# Side-chain swaps in a nanobody against a Bacteriovorax DUF4156 protein

Target, a DUF4156 domain-containing protein from an unclassified Bacteriovorax: MKTLTLSILAVLTLTSCAVSKTKLTAQGDKIKVVHKKPSKCSAVVSVIGENDEGVLDLATNHARNLAGEKSANTLHVTDEVSHGSKWRVHATGYICK

Starting binder, a 114-residue nanobody: QVQLVETGGGLVQPGGSLRLSCTASGFTFSDNRMTWYRQAPGKQRELVAVINPDGGRANYTDSVRGRFTISRDNTKNMVYLQMNSLKPEDTAVYYCNVYPPDSWGQGTQVTVSS

Modelled complex:
């Protein structure tokens, strides 16, 4: 019966780490956010940022983290899409010199 | 210093209309997406409408789609929210916002009541 107690603790610790997808990572924090296509840059990734609370900035933070994982330094937000009260951010990650 | 100043709020009957204005300064307005948020008493702030830098694309939360229209005038550094067919549920403080940086105005009160 010891396995049941350990399983509960393990699940809680894993879910606590996963809750932070909109908390900026070190790579995401370095991303410059722009709302016009940047010049003299190379596109490296398309991403969709999400936030369940309907806050556009948190959805944008999620998109910055995803683009940062692909070594982008600039995020061009191309669209903000709603469904009900939820908002998603569509963006392209770039490497700009 | 980024500054955002909302005006145009007031008391209106259900079915009425209001036009909110937001005057922006301290940043390159035409490079930035602009948004309207609202916050009713005791509720979390919610995004109402968003408009892209040149004004050619706008999106709305479902509860206001078809009733509210966001627009902008880049020659005057202004963003607007035309609110038609107002309902008591639209009662809130309305805020203009730019991100980045995450900057907010003081808000303007809209009250829809018979």
């Amino acid at each position: 019966m010891k396995t049941l107690t350990l399983s509960i603790l393990a699940v809680l610790t894993l879910t606590s780490c996963a809750v932070s997808k909109t908390k900026l990572t070190a790579q995401g924090d370095k991303i410059k956010v722009v709302h016009k296509k940047p010049s003299k840059c190379s596109a490296v990734v398309s991403v969709i940022g999400e936030n369940d609370e309907g806050v556009l900035d948190l959805a944008t933070n999620h998109a910055r983290n995803l683009a940062g994982e692909k070594s982008a330094n600039t995020l061009h937000v191309t669209d903000e899409v709603s469904h009900g009260s939820k908002w998603r951010v569509h963006a392209t990650g770039y490497i700009c010199k | 210093q980024v500054q955002l100043v909302e005006t145009g709020g007031g008391l209106v009957q259900p079915g009425g209309s209001l036009r909110l204005s937001c005057t922006a300064s301290g940043f390159t307005f035409s490079d930035n997406r602009m948004t309207w948020y609202r916050q009713a008493p005791g509720k979390q702030r919610e995004l109402v409408a968003v408009i892209n830098p040149d004004g050619g694309r706008a999106n709305y939360t479902d509860s206001v789609r078809g009733r509210f229209t966001i627009s902008r005038d880049n020659t005057k550094n202004m963003v607007y929210l035309q609110m038609n067919s107002l309902k008591p549920e639209d009662t809130a403080v309305y805020y203009c916002n730019v991100y980045p940086p995450d900057s907010w105005g003081q808000g303007t009160q809209v009250t829809v009541s018979s």

Residues were numbered sequentially along each chain, without an antibody numbering scheme. The target site took in helical Leu56 and Asp57, strand residues from Val77 to His83 along with Trp87, and loop residues including His35, Lys36 and Gly84. The binder's CDR1 loop faced His35 and Lys36, CDR2 and the nearby framework lay across the strands, and CDR3 reached the helix.

Each step was compared with the reference, the best design up to that point. All structures and binding effects were model predictions, and experiments might show otherwise.

## Step 1: Asp31Glu

Binder Asp31, in CDR1, lay against target Lys36 and formed a salt bridge with it. Following Asp31Glu, the binder was predicted to bind about as strongly as before, and the reference stayed unchanged.

Glu31 only grazed target His35, and binder Pro53 also lost touch with Lys36. The salt bridge vanished at little apparent cost, which suggested that it contributed only modestly.

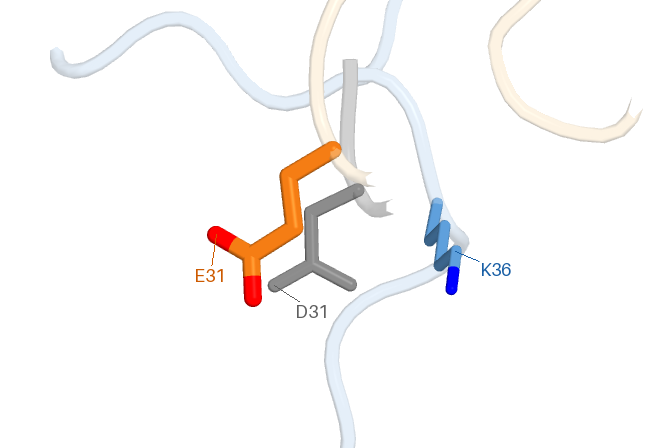
Asp31Glu beside target Lys36, with the old side chain in gray, the new one in orange and the target in blue. Dashes in these pictures mark polar contacts in a single prediction; the description keeps to bonds found in a majority of the models.

## Step 2: Ser30Asp, Asn32Tyr and Arg33Asn

In CDR1, Ser30 brushed target Lys36 and Asn32 brushed target His35. Arg33 rested on target His35, Leu56 and Glu80, forming a salt bridge with the last. Once the three swaps were introduced, the modelled interaction strengthened, and this variant became the reference.

Asp30 and Tyr32 remained marginal contacts. Asn33 lay against His35, hydrogen-bonded to it through the backbone, and made a hydrogen bond to Glu80. A compact amide may have suited this spot, but no single swap could be credited.

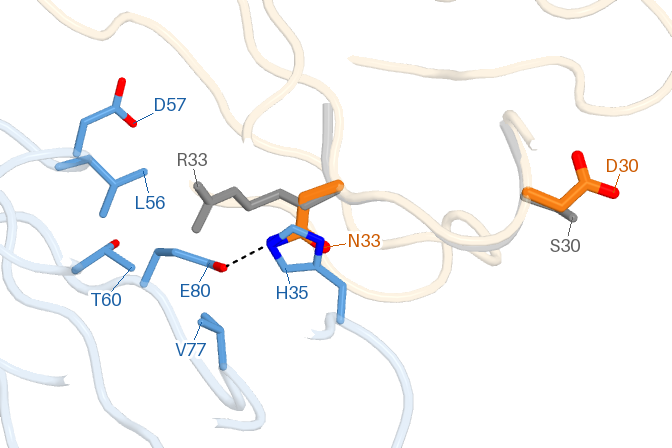
Arg33Asn and Ser30Asp with target His35, Leu56, Asp57 and Glu80.

## Step 3: Tyr99Arg

Binder Tyr99, in CDR3, lay against target Asp57 and Thr60 and hydrogen-bonded to target Asn61 and Arg64. Per the model, Tyr99Arg probably enhanced recognition of the target, and the swap was carried forward.

Arg99 stayed against Asp57 and formed a salt bridge with it. The tyrosine's other contacts disappeared, as did that between binder Pro100 and target Val33. Pairing with the exposed carboxylate apparently outweighed these losses.

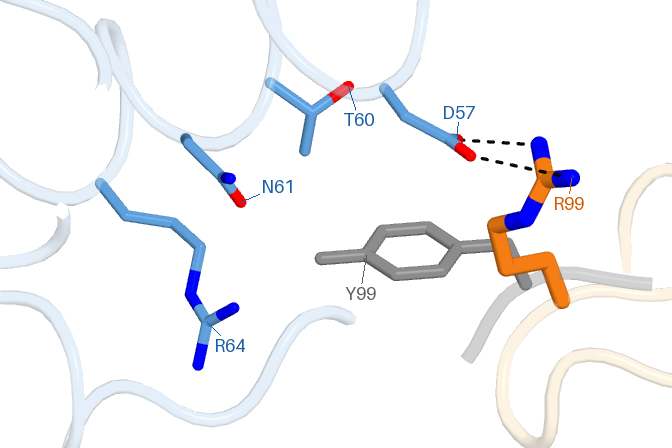
Tyr99Arg with target Asp57, Thr60, Asn61 and Arg64.

## Step 4: Asn59Gln

Binder Asn59, in CDR2, hydrogen-bonded to target Asp79 and the backbone of Glu80, and rested on Glu80 and Trp87. Where Asn59Gln was made, predicted affinity fell sharply, and the reference was kept.

The variant had no reliable bound structure. Glutamine has the same amide one methylene farther out, so it may have missed the hydrogen-bond geometry while offering no charge in compensation.

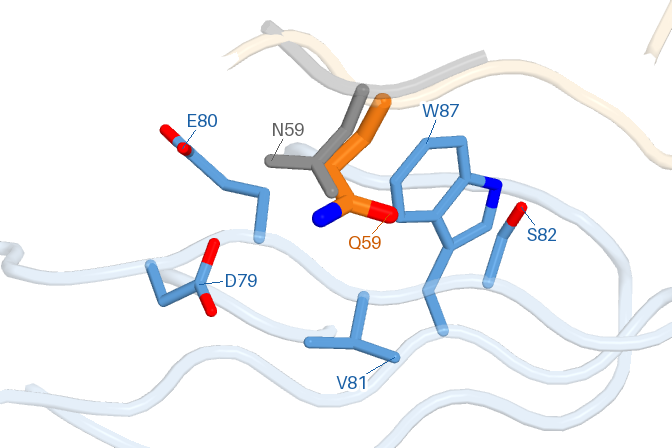
Asn59Gln with target Asp79, Glu80 and Trp87.

## Step 5: Tyr32Ala

Binder Tyr32 made only glancing contact with target His35. There was reason to expect that Tyr32Ala made binding weaker, so tyrosine stayed.

Ala32 had no persistent target contact, and binder Asn33 exchanged its backbone hydrogen bond to His35 for a different one to the same residue. The ring may therefore have helped indirectly, by shaping CDR1.

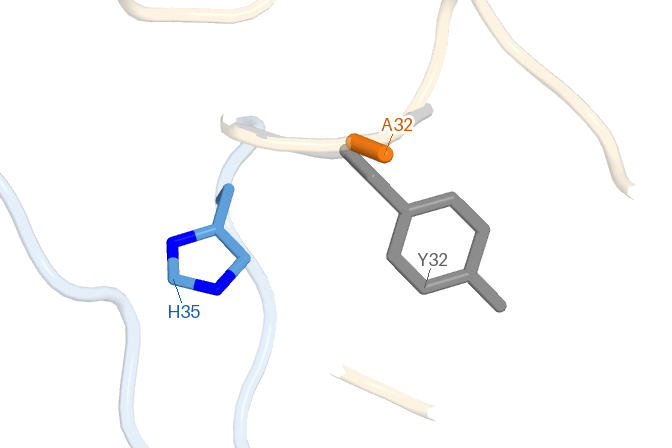
Tyr32Ala beside target His35.

## Step 6: Asp31Leu, Tyr32Lys and Arg57Lys

Binder Asp31 paired with target Lys36, and Tyr32 grazed target His35. Arg57, in CDR2, rested on target Asp79, formed salt bridges with Asp79 and Glu80, and hydrogen-bonded to the backbone of Thr78. Following the three swaps, the binder was predicted to bind far more weakly, and none was retained.

The model could not place the variant with confidence. Leucine cannot form a salt bridge, and lysine lacks both tyrosine's ring and arginine's broad hydrogen-bonding head, but their effects could not be separated.

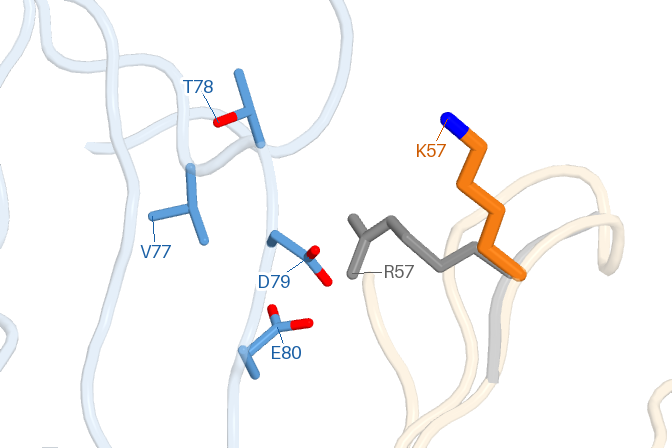
Arg57Lys, with the variant laid onto the reference pose, near target Thr78, Asp79 and Glu80.

## Step 7: Asn33Tyr

Binder Asn33 lay against target His35, with a backbone hydrogen bond to it and a hydrogen bond to target Glu80. Once Asn33Tyr was introduced, the computed interaction weakened greatly, and the swap was dropped.

No dependable binding mode emerged. Because the long but flexible arginine had fitted here, the trouble probably lay in the rigid width of the ring.

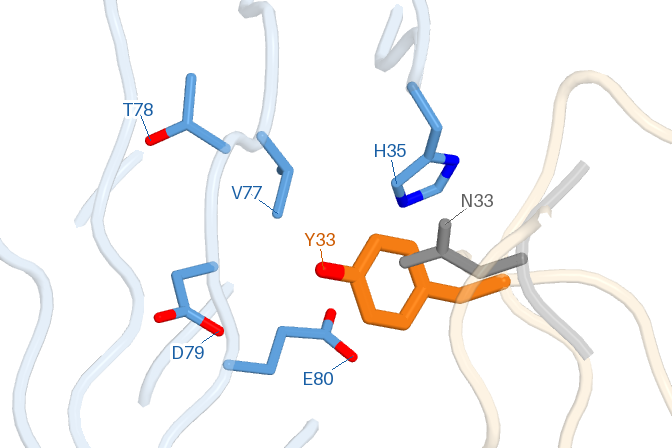
Asn33Tyr with target His35, Asp79 and Glu80.

## Step 8: Tyr32Gly

Binder Tyr32 sat at the fringe of the interface, just reaching target His35. Per the model, Tyr32Gly probably impaired recognition severely, and the reference stood.

Gly32 made no lasting target contact. Binder Asn33 altered its bonding to His35 as it had with alanine, and Arg99 no longer rested on target Asp57. Binder Asp30 gained a backbone hydrogen bond to target Lys36, and Arg57 touched target Thr78. Glycine's backbone freedom may have loosened the loop, explaining a larger loss than with alanine.

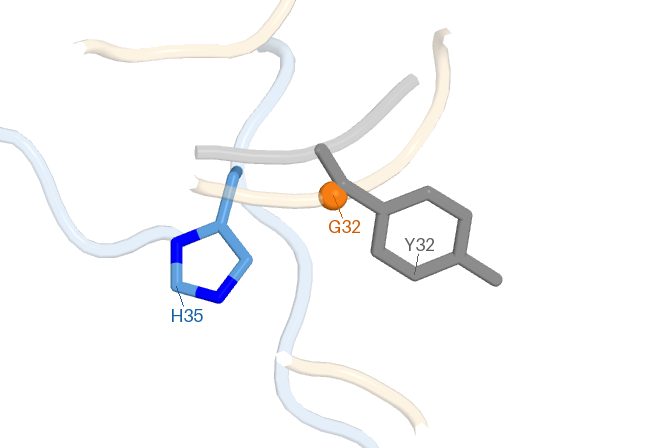
Tyr32Gly beside target His35.

## Step 9: Asp31Tyr, Asn33Gln and Asn59Tyr

Binder Asp31 paired with target Lys36, Asn33 linked target His35 and Glu80, and Asn59 engaged target Asp79, Glu80 and Trp87. Where these three swaps were made, expected affinity dropped steeply, and the variant was set aside.

Its placement on the target was uncertain. Each swap enlarged a short polar side chain, so crowding was plausible, though it could not be assigned to one position.

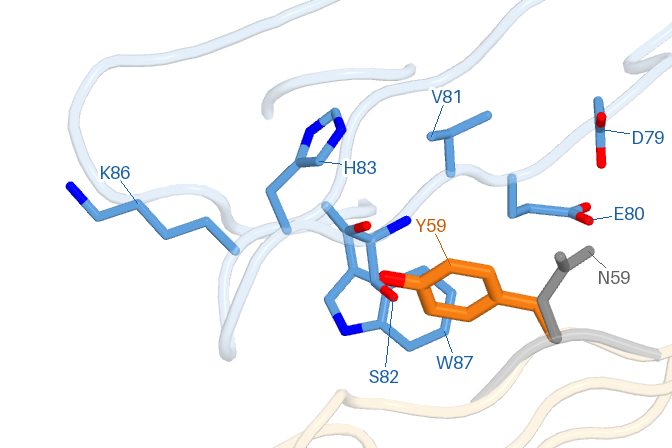
Asn59Tyr, with the variant laid onto the reference pose, near target Asp79, Glu80, Ser82 and Trp87.

## Step 10: Asn59Lys

Binder Asn59 hydrogen-bonded to target Asp79 and the Glu80 backbone while touching Glu80 and Trp87. There was reason to expect that Asn59Lys made binding stronger, and this variant became the reference.

Lys59 formed a salt bridge with Asp79 and still lay against Glu80 and Trp87. New contacts joined binder Arg57 to target Thr78, binder Thr61 to target Trp87, and binder Asp62 to target Ser82. Lysine, like glutamine, is longer than asparagine, but its slender chain ends in a positive charge that probably suited this acidic strand.

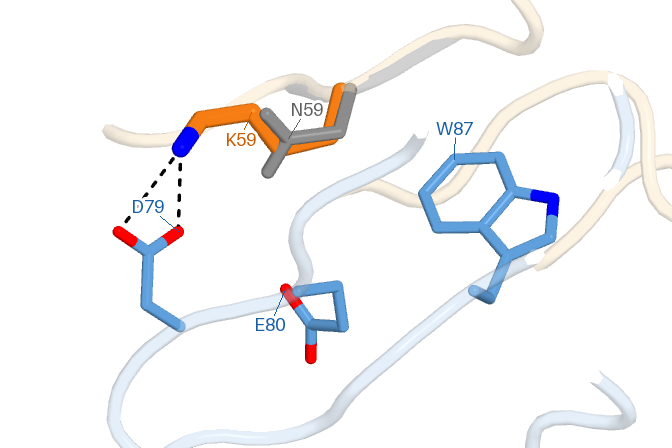
Asn59Lys with target Asp79, Glu80 and Trp87.

## Step 11: Arg57Asn

Binder Arg57 rested on target Thr78 and Asp79, hydrogen-bonded to the Thr78 backbone, and formed salt bridges with Asp79 and Glu80. Following Arg57Asn, the binder was predicted to bind much more weakly, so arginine was kept.

No trustworthy complex was obtained. A short, neutral amide presumably lacked both the reach and the charge to engage the neighboring carboxylates.

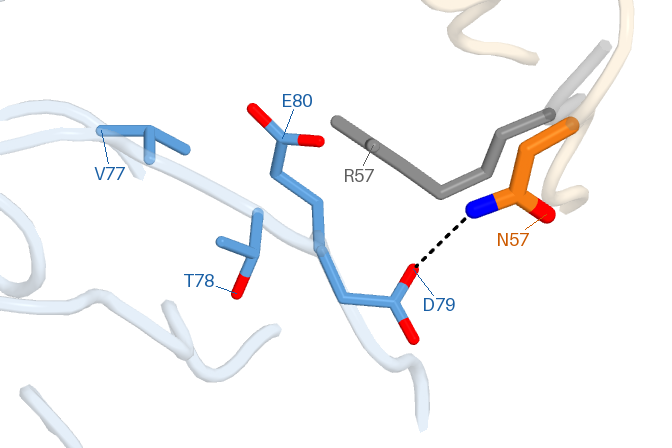
Arg57Asn with target Thr78, Asp79 and Glu80.

## Step 12: Lys59Gly

Binder Lys59 paired with target Asp79 and lay along Glu80 and Trp87. Once Lys59Gly was introduced, the modelled interaction weakened drastically, and the reference was unchanged.

The model found no convincing arrangement. Removing the side chain took away both its charge and the surface it offered to Trp87, and either loss could have contributed.

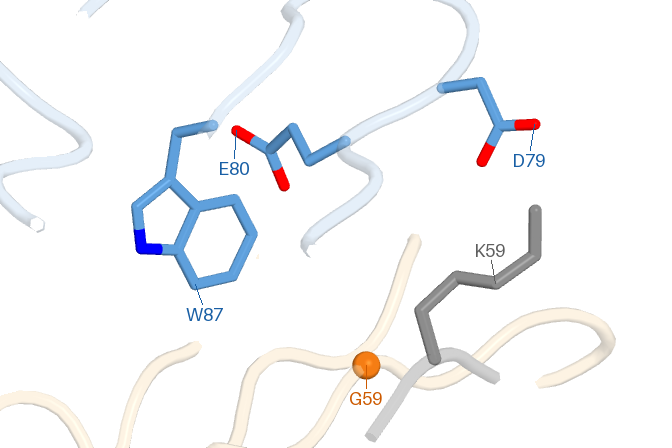
Lys59Gly with target Asp79, Glu80 and Trp87.

## Step 13: Arg57Glu

Binder Arg57 held the target's Thr78 backbone and the carboxylates of Asp79 and Glu80. Per the model, Arg57Glu probably impaired recognition greatly, and it was not adopted.

Glu57 placed a negative charge near Asp79, making repulsion the likely cause. Binder Val50 lost contact with target Glu80, while binder Thr61 and Asp62 lost hydrogen bonds to target Gly84 and Ser82, respectively. New contacts from binder Tyr37 to target Asp57, and from binder Arg99 to target Leu56 and Thr60, did not compensate.

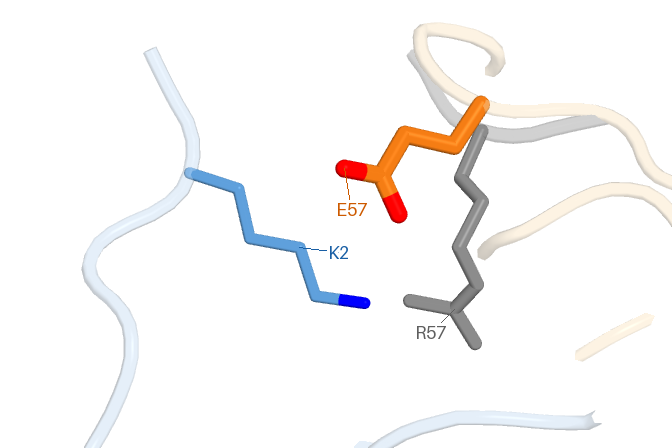
Arg57Glu, with the old binder laid onto the new pose and target Lys2 drawn.

## Step 14: Asn33Tyr, Lys59Asn and Arg99Tyr

Binder Asn33 linked target His35 and Glu80, while Lys59 and Arg99 formed salt bridges with target Asp79 and Asp57, respectively. Where the three swaps were made, predicted affinity fell a long way, and all were discarded.

The bound arrangement was unresolved. The variant undid the gains of steps 3 and 10 and added the ring from step 7, so each swap may have shared in the loss.

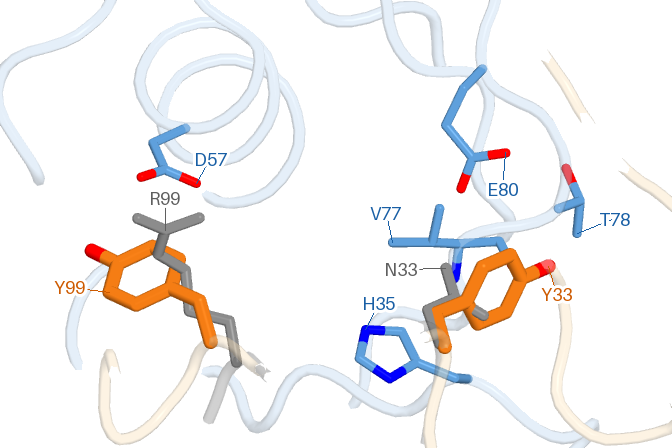
Arg99Tyr and Asn33Tyr, with the variant laid onto the reference pose, near target His35, Asp57 and Glu80.

## Step 15: Val50Lys

Binder Val50, in CDR2, sat against target Glu80 and Trp87. There was reason to expect that Val50Lys made binding far weaker, and valine remained.

Lys50 formed a salt bridge with Glu80, but the binder shifted. Binder Asp31 lost its salt bridge with target Lys36, Asn33 its hydrogen bond to Glu80, and Leu47 its contact with target Leu56. Asp31 and Tyr32 instead engaged the target stretch from Val33 to His35. The new charge pair seemed to come at the expense of the surrounding fit.

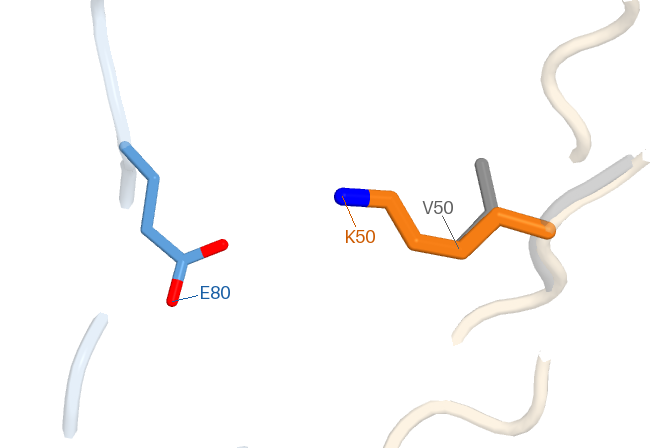
Val50Lys beside target Glu80, with the old binder laid onto the new pose.

## Step 16: Lys59His

Binder Lys59 reached target Asp79 with its charge and leaned on Glu80 and Trp87. Following Lys59His, the binder was expected to bind far more weakly, so lysine was retained.

His59 hydrogen-bonded to Asp79 and touched target Asp79, Glu80, Val81 and Trp87. However, binder Arg57 lost its hold on target Thr78 and its salt bridge with Glu80. The mostly neutral ring may have disturbed this neighbor as well as forfeiting lysine's charge.

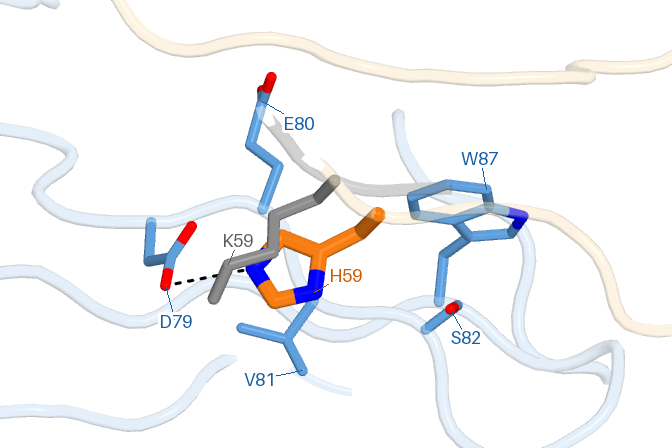
Lys59His with target Asp79, Glu80, Val81 and Trp87.

## Step 17: Asn33Tyr

Binder Asn33 still linked target His35 and Glu80, now in a reference containing Lys59. Once Asn33Tyr was introduced, the predicted interaction weakened greatly, and the reference was kept.

As in step 7, the binder could not be positioned reliably. The improvement at position 59 apparently did nothing to accommodate a ring here.

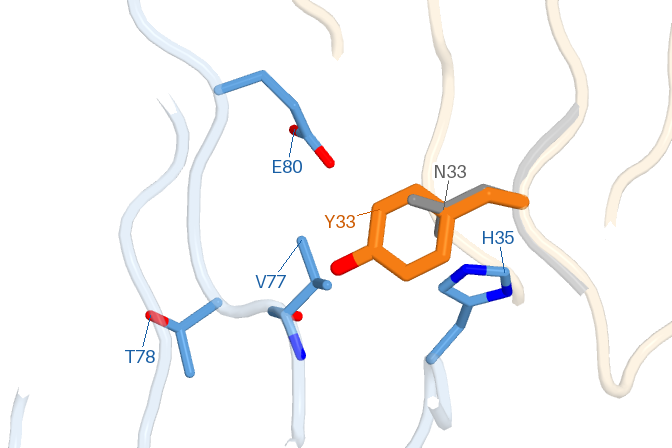
Asn33Tyr, with the variant laid onto the reference pose, near target His35, Val77, Thr78 and Glu80.

## Step 18: Arg99Leu

Binder Arg99 lay against target Asp57 and formed a salt bridge with it. Per the model, Arg99Leu probably impaired recognition, and arginine stayed.

Leu99 turned to target Leu56, while binder Pro101 came to rest on Asp57. Like tyrosine, leucine ranked below arginine, suggesting that nonpolar contact here was worth less than the charge pair.

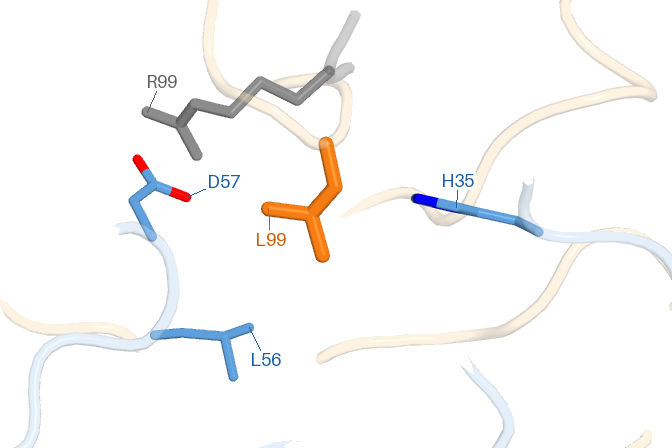
Arg99Leu with target His35, Leu56 and Asp57.

## Step 19: Tyr32Trp

Binder Tyr32 touched target His35 only lightly. Where Tyr32Trp was made, computed affinity dropped sharply, and the swap was not kept.

No credible complex emerged, and tyrosine's slight contact did not explain so large a loss. With alanine and glycine also disfavored, CDR1 may have needed a side chain of particular size and shape here.

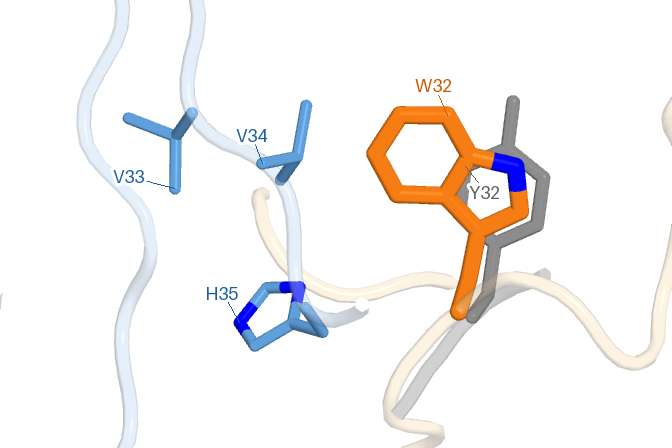
Tyr32Trp with target Val33, Val34 and His35.

## The best design and what the target favored

The best design came from step 10 and carried Ser30Asp, Asn32Tyr, Arg33Asn, Asn59Lys and Tyr99Arg. It was predicted to bind far better than the starting nanobody, with a confidently modelled interface.

Final binder: QVQLVETGGGLVQPGGSLRLSCTASGFTFDDYNMTWYRQAPGKQRELVAVINPDGGRAKYTDSVRGRFTISRDNTKNMVYLQMNSLKPEDTAVYYCNVRPPDSWGQGTQVTVSS

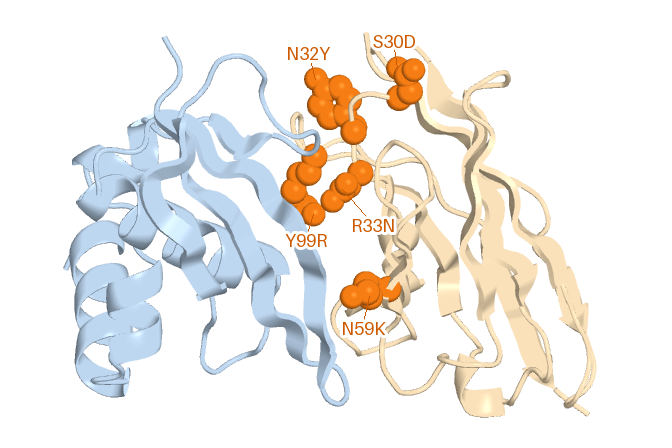
The whole final complex, with the target in pale blue, the binder in pale orange and the side chains that differ from the start as orange spheres.

The predictions favored long, positive side chains facing the target's acidic residues: binder Arg57 at Asp79 and Glu80, Lys59 at Asp79, and Arg99 at Asp57. They also favored compact Val50 against target Glu80 and Trp87, and polar Asn33 between target His35 and Glu80. Binder Tyr32 was preferred despite its slight contact, whereas position 31 accepted either acidic residue.

Binder Leu47 covered target Leu56 and Trp87, Pro53 met target His35 and Lys36, and framework Tyr60, Thr61, Asp62 and Arg65 hydrogen-bonded to target Ser82 or Gly84. These positions were never varied, so their requirements remained unknown.

The predictions argued against a short neutral or an acidic residue at binder position 57, against glutamine, histidine or glycine at 59, and against giving up the charge at 99. They likewise disfavored tyrosine at 33, tiny residues or tryptophan at 32, and lysine at 50. Positive charge appeared to help only where it reached a target carboxylate without displacing the contacts around it.